Mutating a nanobody against a DUF4440 domain protein

An arginine on a strand, with acidic residues nearby, marks the binding site on our target, a DUF4440 domain-containing protein from Bacteroidota. The structures here, and every verdict on whether a change strengthens or weakens binding, are computed rather than measured.

The target: MNKRILTSLSLVFAFNSIFAQTNEEKYAKDVKSIDAIINAYYDVVSGSSSEPWEFERDKYIHSENAVITRLDENGKAESRTLEAEYIPIGLSPKENFYEKELKRIVSKYGNIAQVWSAFEIRTDPETESNIRGLNSVQLHFENGRWWIDSWTCEMESEKSSVVTEFLSN

The starting nanobody: EVQLVESGGGLVQAGGSLRLSCAASGSISNFLMVGWYRQAPGKQRVVVASITNYGSTNYSNSVKGRFTISRDNAKNTVYLQMNSLKPEDTAVYYCWLFTNWGVFYWGQGTQVTVSS

This is the structural model for those sequences.
């Protein structure tokens, strides 16, 4: 029934507009500055297995076509959209997962910025973490707010001392 | 999709030893950490030991000094050497894997029973 489908889509669009206003009020502080938006990311990705994913908040801080690129330990890259990253996560069992930032360096010129952000991962808040990585983050300012456009990430491993190098400088 | 197969469980007397193995198959491209958790009857599962792609290990306090986790990168296999076993170590032991993209995989489990 094609007419019913079009009516349902119109109702969904109106409903989305109401939610967009609510999300704008909820997350406005997250996007007011470069520091705020990076802090919001680490808060969004962290949580206990009993907490729901904060997908709406994570989506809000990213631009529509944001790209996440991760290098494996052999230097091979794979890229995904934000939604494509969430599909396998949502299909797997949820576990305790916490990212803690270790160091940030911000370079801003006009309405564009790049952030280096080193982090560690912990799956149990009571144990030590030896899983660390480095993000290169691209951002822009538009329509009165900051947007995350991309992440490129390399994990520390036996073959990469990227975090140790970054923390030493 | 990654599949994890545990082996090496069984019945053992207190004070004895067992070695568990976890073999990963399928498309493993970027795992960051592998480990073991256990679940005793009527209890929630608890993390036992883990080892990262950097070779760093972590142990729960209840097994520290008695259990040793190791990995063989060429075989995509993780081992748990369990020494000085106690009746409270009785559980189903599950291997788990954590990937570069934030995905967890769990195995089917292997029973370890420690009799007094």
């Amino acid at each position: 029934m094609n007419k019913r489908i079009l009516t349902s889509l119109s109702l969904v669009f109106a409903f989305n507009s109401i939610f967009a206003q609510t999300n704008e009020e909820k997350y406005a502080k997250d996007v007011k500055s470069i520091d705020a938006i990076i802090n919001a990311y680490y808060d969004v990705v962290s949580g206990s297995s009993s907490e729901p994913w904060e997908f709406e908040r994570d989506k809000y801080i990213h631009s529509e076509n944001a790209v996440i690129t991760r290098l494996d330990e052999n230097g091979k890259a794979e890229s995904r959209t934000l939604e494509a990253e969430y599909i396998p996560i949502g299909l797997s069992p949820k576990e305790n997962f916490y990212e803690k930032e270790l160091k940030r360096i911000v370079s801003k010129y006009g309405n564009i910025a790049q952030v280096w952000s080193a982090f560690e991962i912990r799956t149990d808040p009571e144990t030590e973490s030896n899983i660390r990585g480095l993000n290169s983050v691209q951002l822009h300012f538009e329509n009165g707010r900051w947007w995350i456009d991309s992440w490129t990430c390399e994990m520390e491993s036996e073959k990469s001392s990227v975090v140790t190098e970054f923390l030493s400088n | 999709e990654v599949q994890l197969v545990e082996s090496g469980g069984g019945l053992v007397q207190a004070g004895g030893s067992l070695r568990l193995s976890c073999a990963a198959s399928g498309s493993i491209s970027n795992f960051l950490m592998v480990g073991w958790y256990r679940q005793a009857p009527g209890k929630q599962r608890v993390v036992v030991a883990s080892i990262t792609n950097y070779g760093s290990t972590n142990y729960s306090n209840s097994v520290k000094g008695r259990f040793t986790i190791s990995r063989d990168n060429a075989k995509n296999t993780v081992y748990l050497q369990m020494n000085s076993l106690k009746p409270e170590d009785t559980a189903v032991y599950y291997c788990w894997l954590f990937t570069n993209w934030g995905v967890f995989y769990w195995g089917q489990g292997t029973q370890v029973t420690v009799s007094s």

Numbering runs sequentially along each chain, without an antibody scheme. Mutated residues are the binder's, and the residues they touch are the target's. Each variant is made from, and compared with, the best design so far.

Rate arginine in place of both Asn53 and Ser56, with leucine in place of Trp101: helps, hurts, or neutral? In CDR2, Asn53 grazes Glu156 and Ser157, and Ser56 hydrogen-bonds to Asn130. Trp101, in CDR3, lies against Ile68, Arg70, Ser79, Arg80 and Glu85 and hydrogen-bonds to Glu78.

Prediction: Hurts. The variant cannot be placed reliably on the target. Leucine lacks tryptophan's broad ring and hydrogen-bond donor, which may matter.

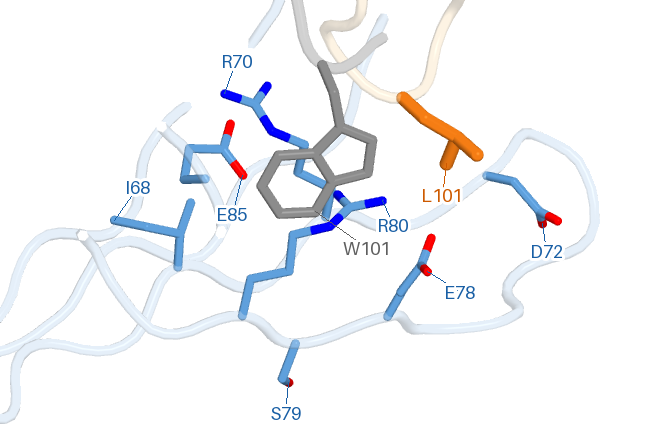
Leucine in place of Trp101 near the target's Arg70, Glu78 and Arg80, with the old side chain gray, the new one orange and target residues blue. Dashes in these pictures mark polar contacts in a single prediction; a bond that most other predictions lack is treated as absent in the text.

What is your verdict on phenylalanine in place of Ser29, asparagine in place of Tyr54 and isoleucine in place of Val103: a help, a hindrance, or neither? Ser29, in CDR1, has no lasting contact, Tyr54 rests on Glu156, Ser157 and Glu158, and Val103 touches Pro88.

Prediction: A hindrance. The binding position is uncertain, so contacts cannot identify the cause.

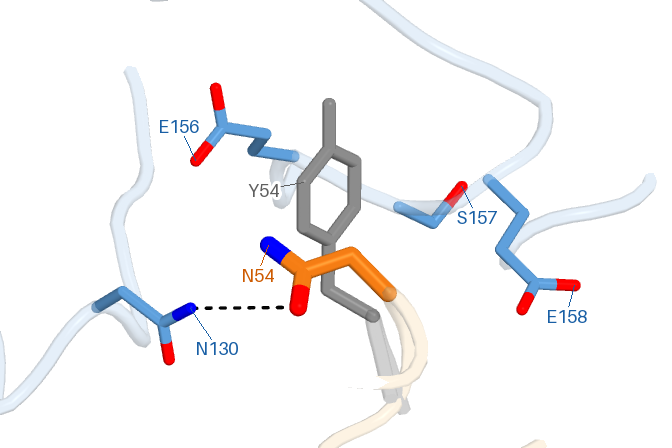
Asparagine in place of Tyr54, with the target's Asn130 and Glu156 to Glu158.

Evaluate tyrosine in place of Asn53, with aspartate in place of both Trp101 and Phe104: better binder, worse binder, or equivalent? Asn53 is peripheral, Trp101 covers the Arg70 patch, and Phe104 meets Glu95 and Thr123.

Prediction: Much worse binder. No dependable complex emerges. Swapping large rings for negative charges near the target's glutamates is plausibly costly.

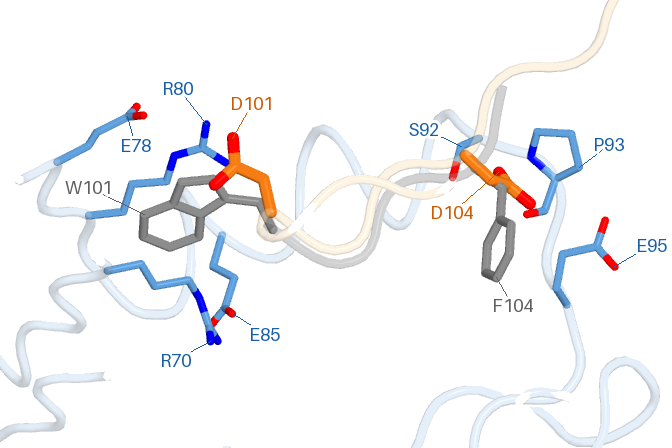
Aspartate in place of Trp101 and Phe104, laid onto the earlier pose, near the target's Arg70, Glu78 and Glu95.

Rate isoleucine in place of Met33, glutamate in place of Tyr54 and tyrosine in place of Phe104: helps, hurts, or neutral? Met33 touches Thr123 and Ile131, Tyr54 the Glu156 loop, and Phe104 Glu95 and Thr123.

Prediction: Hurts badly. The fit is unresolved, though the new glutamate might be repelled by that acidic loop.

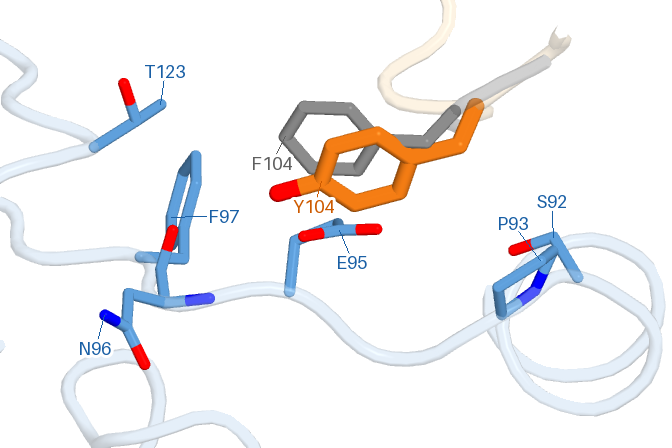
Tyrosine in place of Phe104, laid onto the earlier pose, near the target's Glu95, Phe97 and Thr123.

What is your verdict on glutamate in place of Val103 and lysine in place of Phe104: a help, a hindrance, or neither? The old pair sits against Pro88, Glu95 and Thr123.

Prediction: A hindrance. No clear arrangement is found. Although lysine could pair with the target's Glu95, this stretch may prefer nonpolar side chains.

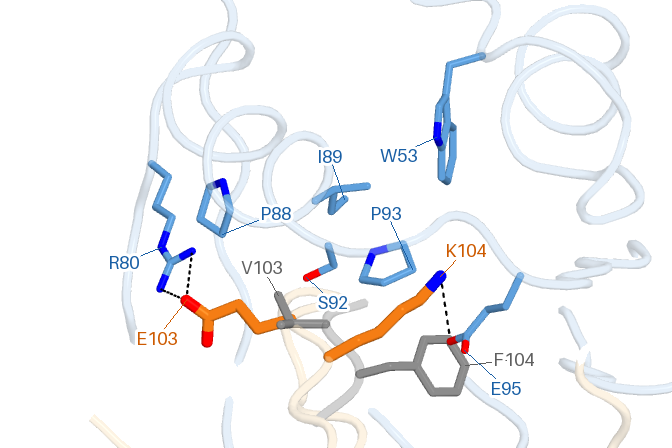
Glutamate in place of Val103 and lysine in place of Phe104, near the target's Pro88, Ile89 and Glu95.

Evaluate aspartate in place of Phe98 and arginine in place of Phe104: better binder, worse binder, or equivalent? Phe98, in CDR3, contacts Phe97 and Ile121, while Phe104 contacts Glu95 and Thr123.

Prediction: Much worse binder. Its placement is unreliable. Burying aspartate against a hydrophobic patch is a likely penalty.

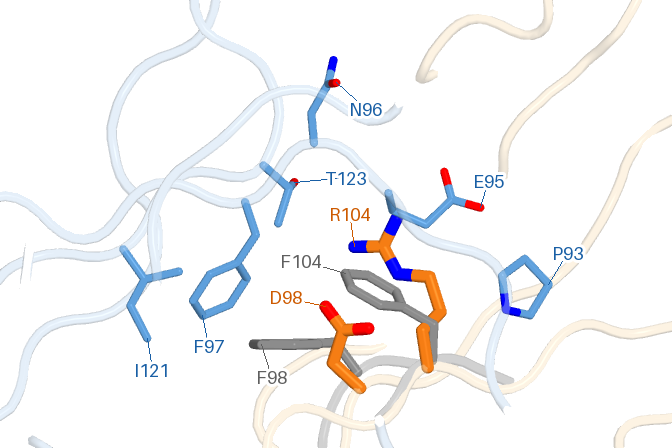
Aspartate in place of Phe98 and arginine in place of Phe104, near the target's Glu95, Phe97 and Ile121.

Rate leucine in place of Asn100 and phenylalanine in place of Trp101: helps, hurts, or neutral? Asn100 touches Arg70 and hydrogen-bonds to the Leu71 backbone, and Trp101 hydrogen-bonds to Glu78.

Prediction: Hurts badly. The variant finds no convincing position. Neither new side chain can hydrogen-bond, but their effects cannot be separated here.

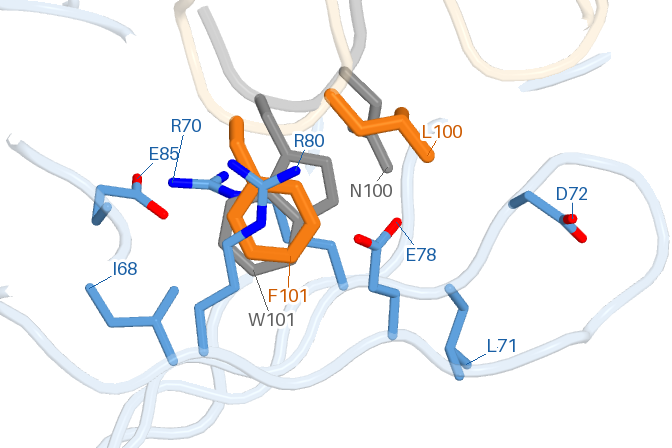
Leucine in place of Asn100 and phenylalanine in place of Trp101, near the target's Arg70, Leu71 and Glu78.

What is your verdict on leucine in place of Asn100 and threonine in place of Gly102: a help, a hindrance, or neither? Asn100 sits by Arg70 and Leu71, while Gly102 only brushes Ile89.

Prediction: A help, and this becomes the best design so far. Leu100 lies against Arg70, Asp72 and Met155, and Thr102 reaches Phe97. The added nonpolar contact probably outweighs the lost hydrogen bond, which also casts suspicion on Phe101 in the previous variant.

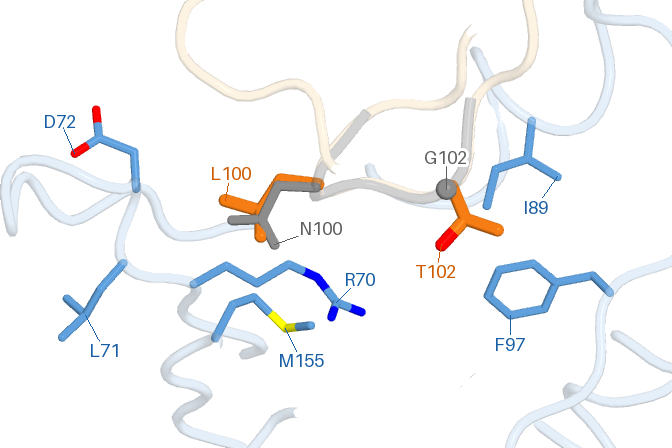
Leucine in place of Asn100 and threonine in place of Gly102, near the target's Arg70, Phe97 and Met155.

Evaluate glycine in place of Asn58 and lysine in place of Thr102: better binder, worse binder, or equivalent? Asn58 now only skims Thr127, Glu128 and Asn130, and Thr102 touches Phe97.

Prediction: Better binder, and both mutations are kept. Lys102 retains the Phe97 contact, hydrogen-bonds to Tyr41 and forms a salt bridge with Glu99, which seems to offset the like charge of nearby Arg70. Gly58 makes little contact, and its share is unknown.

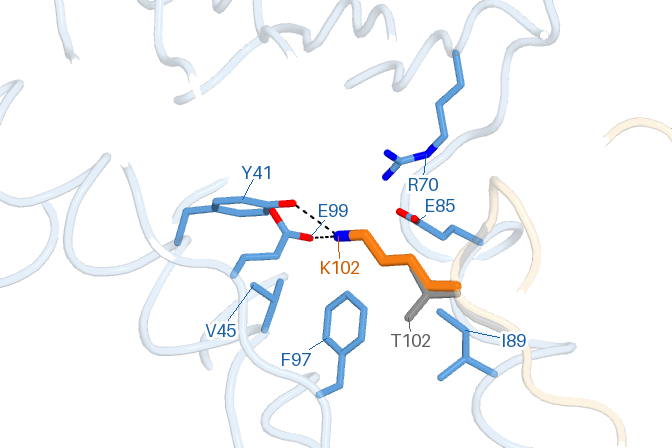
Lysine in place of Thr102, with the target's Tyr41, Arg70, Phe97 and Glu99.

Rate tyrosine in place of Ser29, phenylalanine in place of Met33 and leucine in place of Phe98: helps, hurts, or neutral? Ser29 has no regular partner, Met33 touches Ile131, and Phe98 touches Phe97, Ile121 and Ile131.

Prediction: Helps, and all three carry forward. Phe33 spreads across Ile121, Thr123 and Ser129 to Ile131, Leu98 keeps only Phe97, and Tyr29 grazes Asp72. The smaller leucine may make room for the new ring.

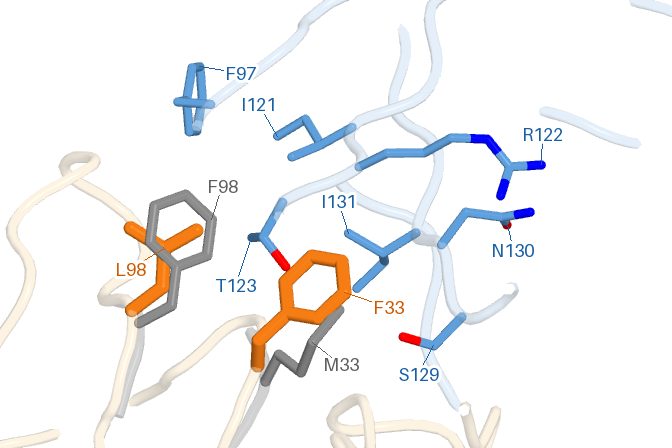
Phenylalanine in place of Met33 and leucine in place of Phe98, near the target's Phe97, Ile121 and Ile131.

What is your verdict on tyrosine in place of Leu98 and glycine in place of Trp101: a help, a hindrance, or neither? Leu98 rests on Phe97, and Trp101 on the Arg70 patch.

Prediction: A serious hindrance. No trustworthy complex results. Glycine presumably leaves that patch bare, and tyrosine may crowd the binder's Phe33.

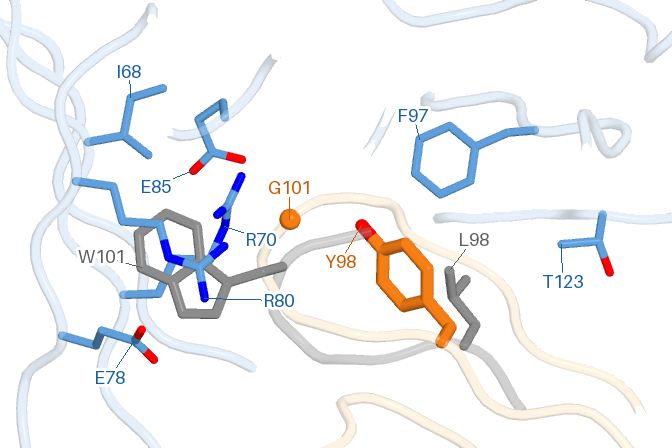
Tyrosine in place of Leu98 and glycine in place of Trp101, near the target's Arg70, Glu78 and Phe97.

Evaluate phenylalanine in place of both Leu98 and Trp101: better binder, worse binder, or equivalent? Again the old residues cover Phe97 and the Arg70 patch.

Prediction: Much worse binder. Phe101 touches Arg70, Glu78 and Arg80 but loses Ile68, Ser79, Glu85 and the hydrogen bond, so a ring alone seems insufficient. Phe98 still meets Phe97, while the binder's Phe33 loses Ile121, Ser129 and Asn130, perhaps through crowding.

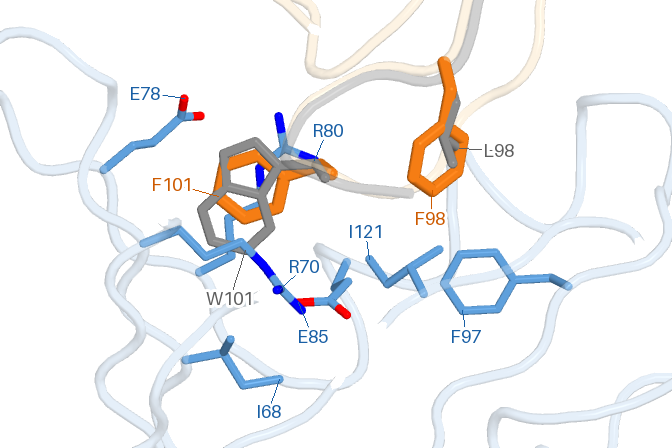
Phenylalanine in place of Leu98 and Trp101, near the target's Arg70, Glu78 and Phe97.

Rate lysine in place of both Ser56 and Trp101, with glycine in place of Lys102: helps, hurts, or neutral? Ser56 brushes Ser129 and Asn130, Trp101 lies on Arg70 and Arg80, and Lys102 bonds to Tyr41 and Glu99.

Prediction: Hurts badly. The binding position is unclear. Removing the salt bridge and moving positive charge toward the target's arginines could both contribute.

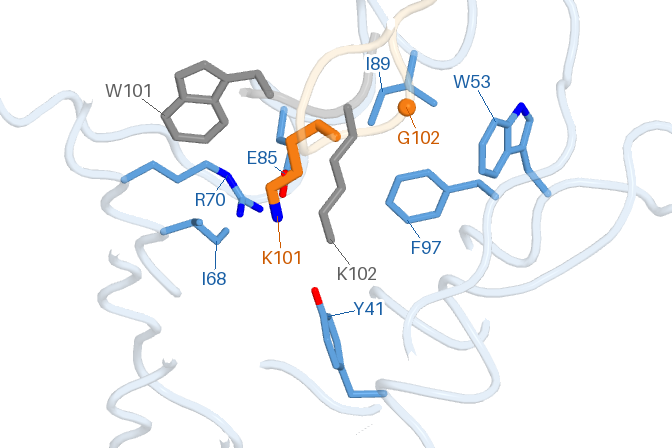
Lysine in place of Trp101 and glycine in place of Lys102, laid onto the earlier pose, near the target's Tyr41, Arg70 and Phe97.

What is your verdict on threonine in place of Leu32, phenylalanine in place of Thr52 and tyrosine in place of Phe104: a help, a hindrance, or neither? Leu32 touches Ile131 and Met155, Thr52 touches Asn130 and Ile131, and Phe104 touches Glu95 and Phe97.

Prediction: A serious hindrance. Thr32 loses Met155, Phe52 gains no partners, and Tyr104 trades Phe97 for a hydrogen bond to the Asn96 backbone. The binder's Phe33 also loses contacts, suggesting a disturbed fit around the target's Ile131.

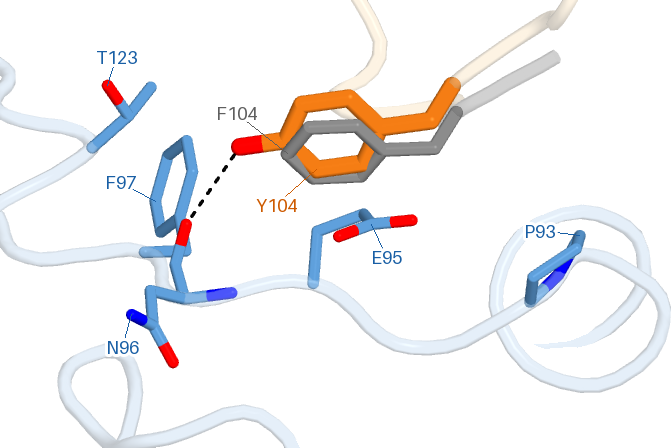
Tyrosine in place of Phe104, with the target's Glu95, Asn96 and Phe97.

Evaluate lysine in place of Leu32, tyrosine in place of Thr52 and arginine in place of Tyr54: better binder, worse binder, or equivalent? All three old residues touch Ile131, and Tyr54 now hydrogen-bonds to Asn130 and Glu156.

Prediction: Much worse binder. Lys32 has no lasting contact, Tyr52 keeps only Ile131, and Arg54 merely grazes Glu158. Positive charge near an acidic loop apparently cannot replace the close fit.

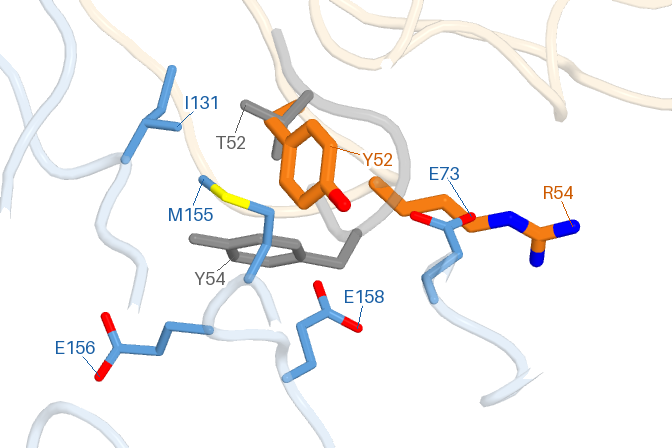
Tyrosine in place of Thr52 and arginine in place of Tyr54, with the old binder laid onto the new pose, near the target's Ile131, Glu156 and Glu158.

Rate asparagine in place of Tyr54 and aspartate in place of Thr57: helps, hurts, or neutral? Tyr54 bonds to Asn130 and Glu156, while Thr57 skims Ser129.

Prediction: Helps, and both are kept. Asn54 touches Ile131, Glu156 and Ser157 without those hydrogen bonds, and Asp57 stays peripheral. The binder's Asn53 gains a hydrogen bond to Glu73 and its Phe33 reaches Arg122, so the loops may settle better. Asn54 also appeared in an earlier losing variant, so its effect may depend on its surroundings.

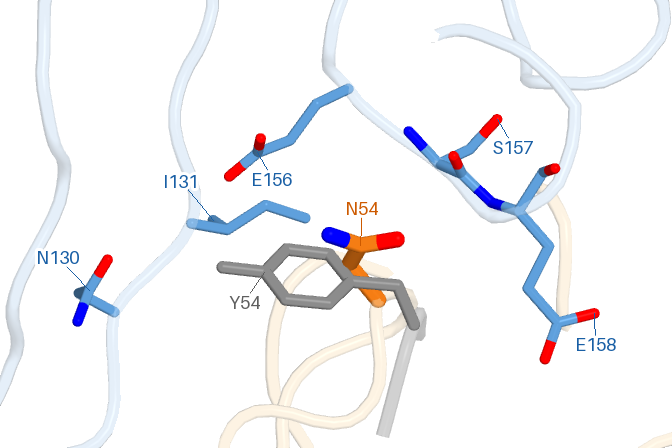
Asparagine in place of Tyr54, with the target's Ile131, Glu156 and Ser157.

What is your verdict on glutamine in place of both Phe33 and Val103: a help, a hindrance, or neither? Phe33 spans Ile121 to Thr123 and Ser129 to Ile131, and Val103 touches Pro88 and Ile89.

Prediction: A serious hindrance. Gln33 hydrogen-bonds to Thr123 but otherwise keeps only Ile131, and Gln103 loses Ile89. The new bond probably cannot repay the lost nonpolar contact.

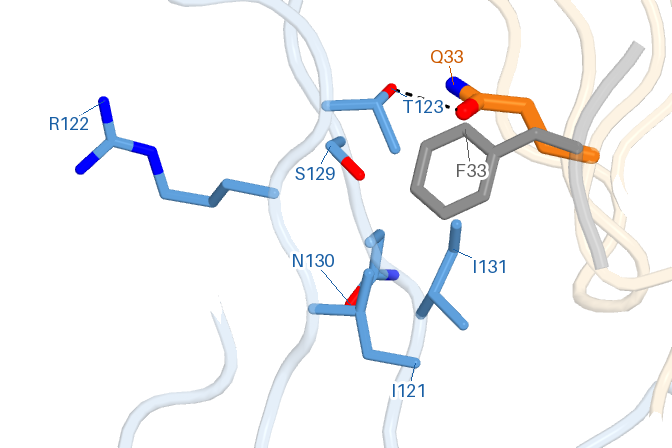
Glutamine in place of Phe33, with the target's Ile121, Thr123 and Ile131.

The best design overall carries Tyr29, Phe33, Asn54, Asp57, Gly58, Leu98, Leu100 and Lys102. It is predicted to bind far better than the start, with a confidently modelled interface.

Its sequence: EVQLVESGGGLVQAGGSLRLSCAASGSIYNFLFVGWYRQAPGKQRVVVASITNNGSDGYSNSVKGRFTISRDNAKNTVYLQMNSLKPEDTAVYYCWLLTLWKVFYWGQGTQVTVSS

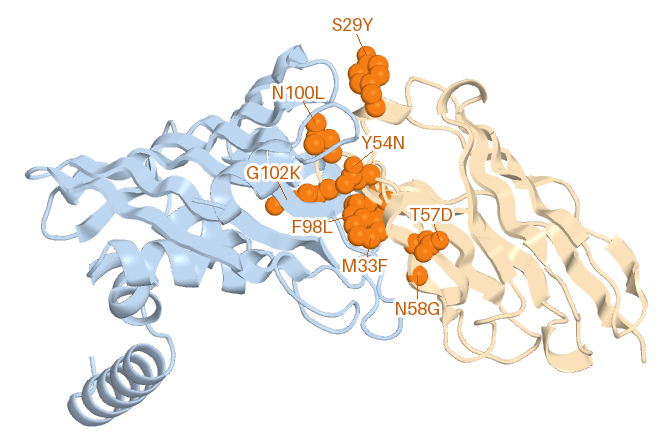
The final complex, with the target pale blue, the binder pale orange and side chains that differ from the start as orange spheres.

What does this target want? Since mutations always came in groups, the lessons for single positions are inferences. The predictions favor tryptophan at binder position 101, covering the target's Arg70 and Arg80 and bonding to Glu78, with leucine at 100 and a lysine at 102 that reaches Tyr41 and Glu99. Around the target's Ile131, they favor leucine at 32, a small residue at 52 and phenylalanine at 33, paired with leucine at 98. They also favor valine at 103 against Pro88 and Ile89, and phenylalanine at 104 against Glu95. They weigh against replacing Trp101 or Phe104, adding a ring at 52 or at 98 alongside Phe33, and putting polar or charged side chains at 32, 33, 98 or 103.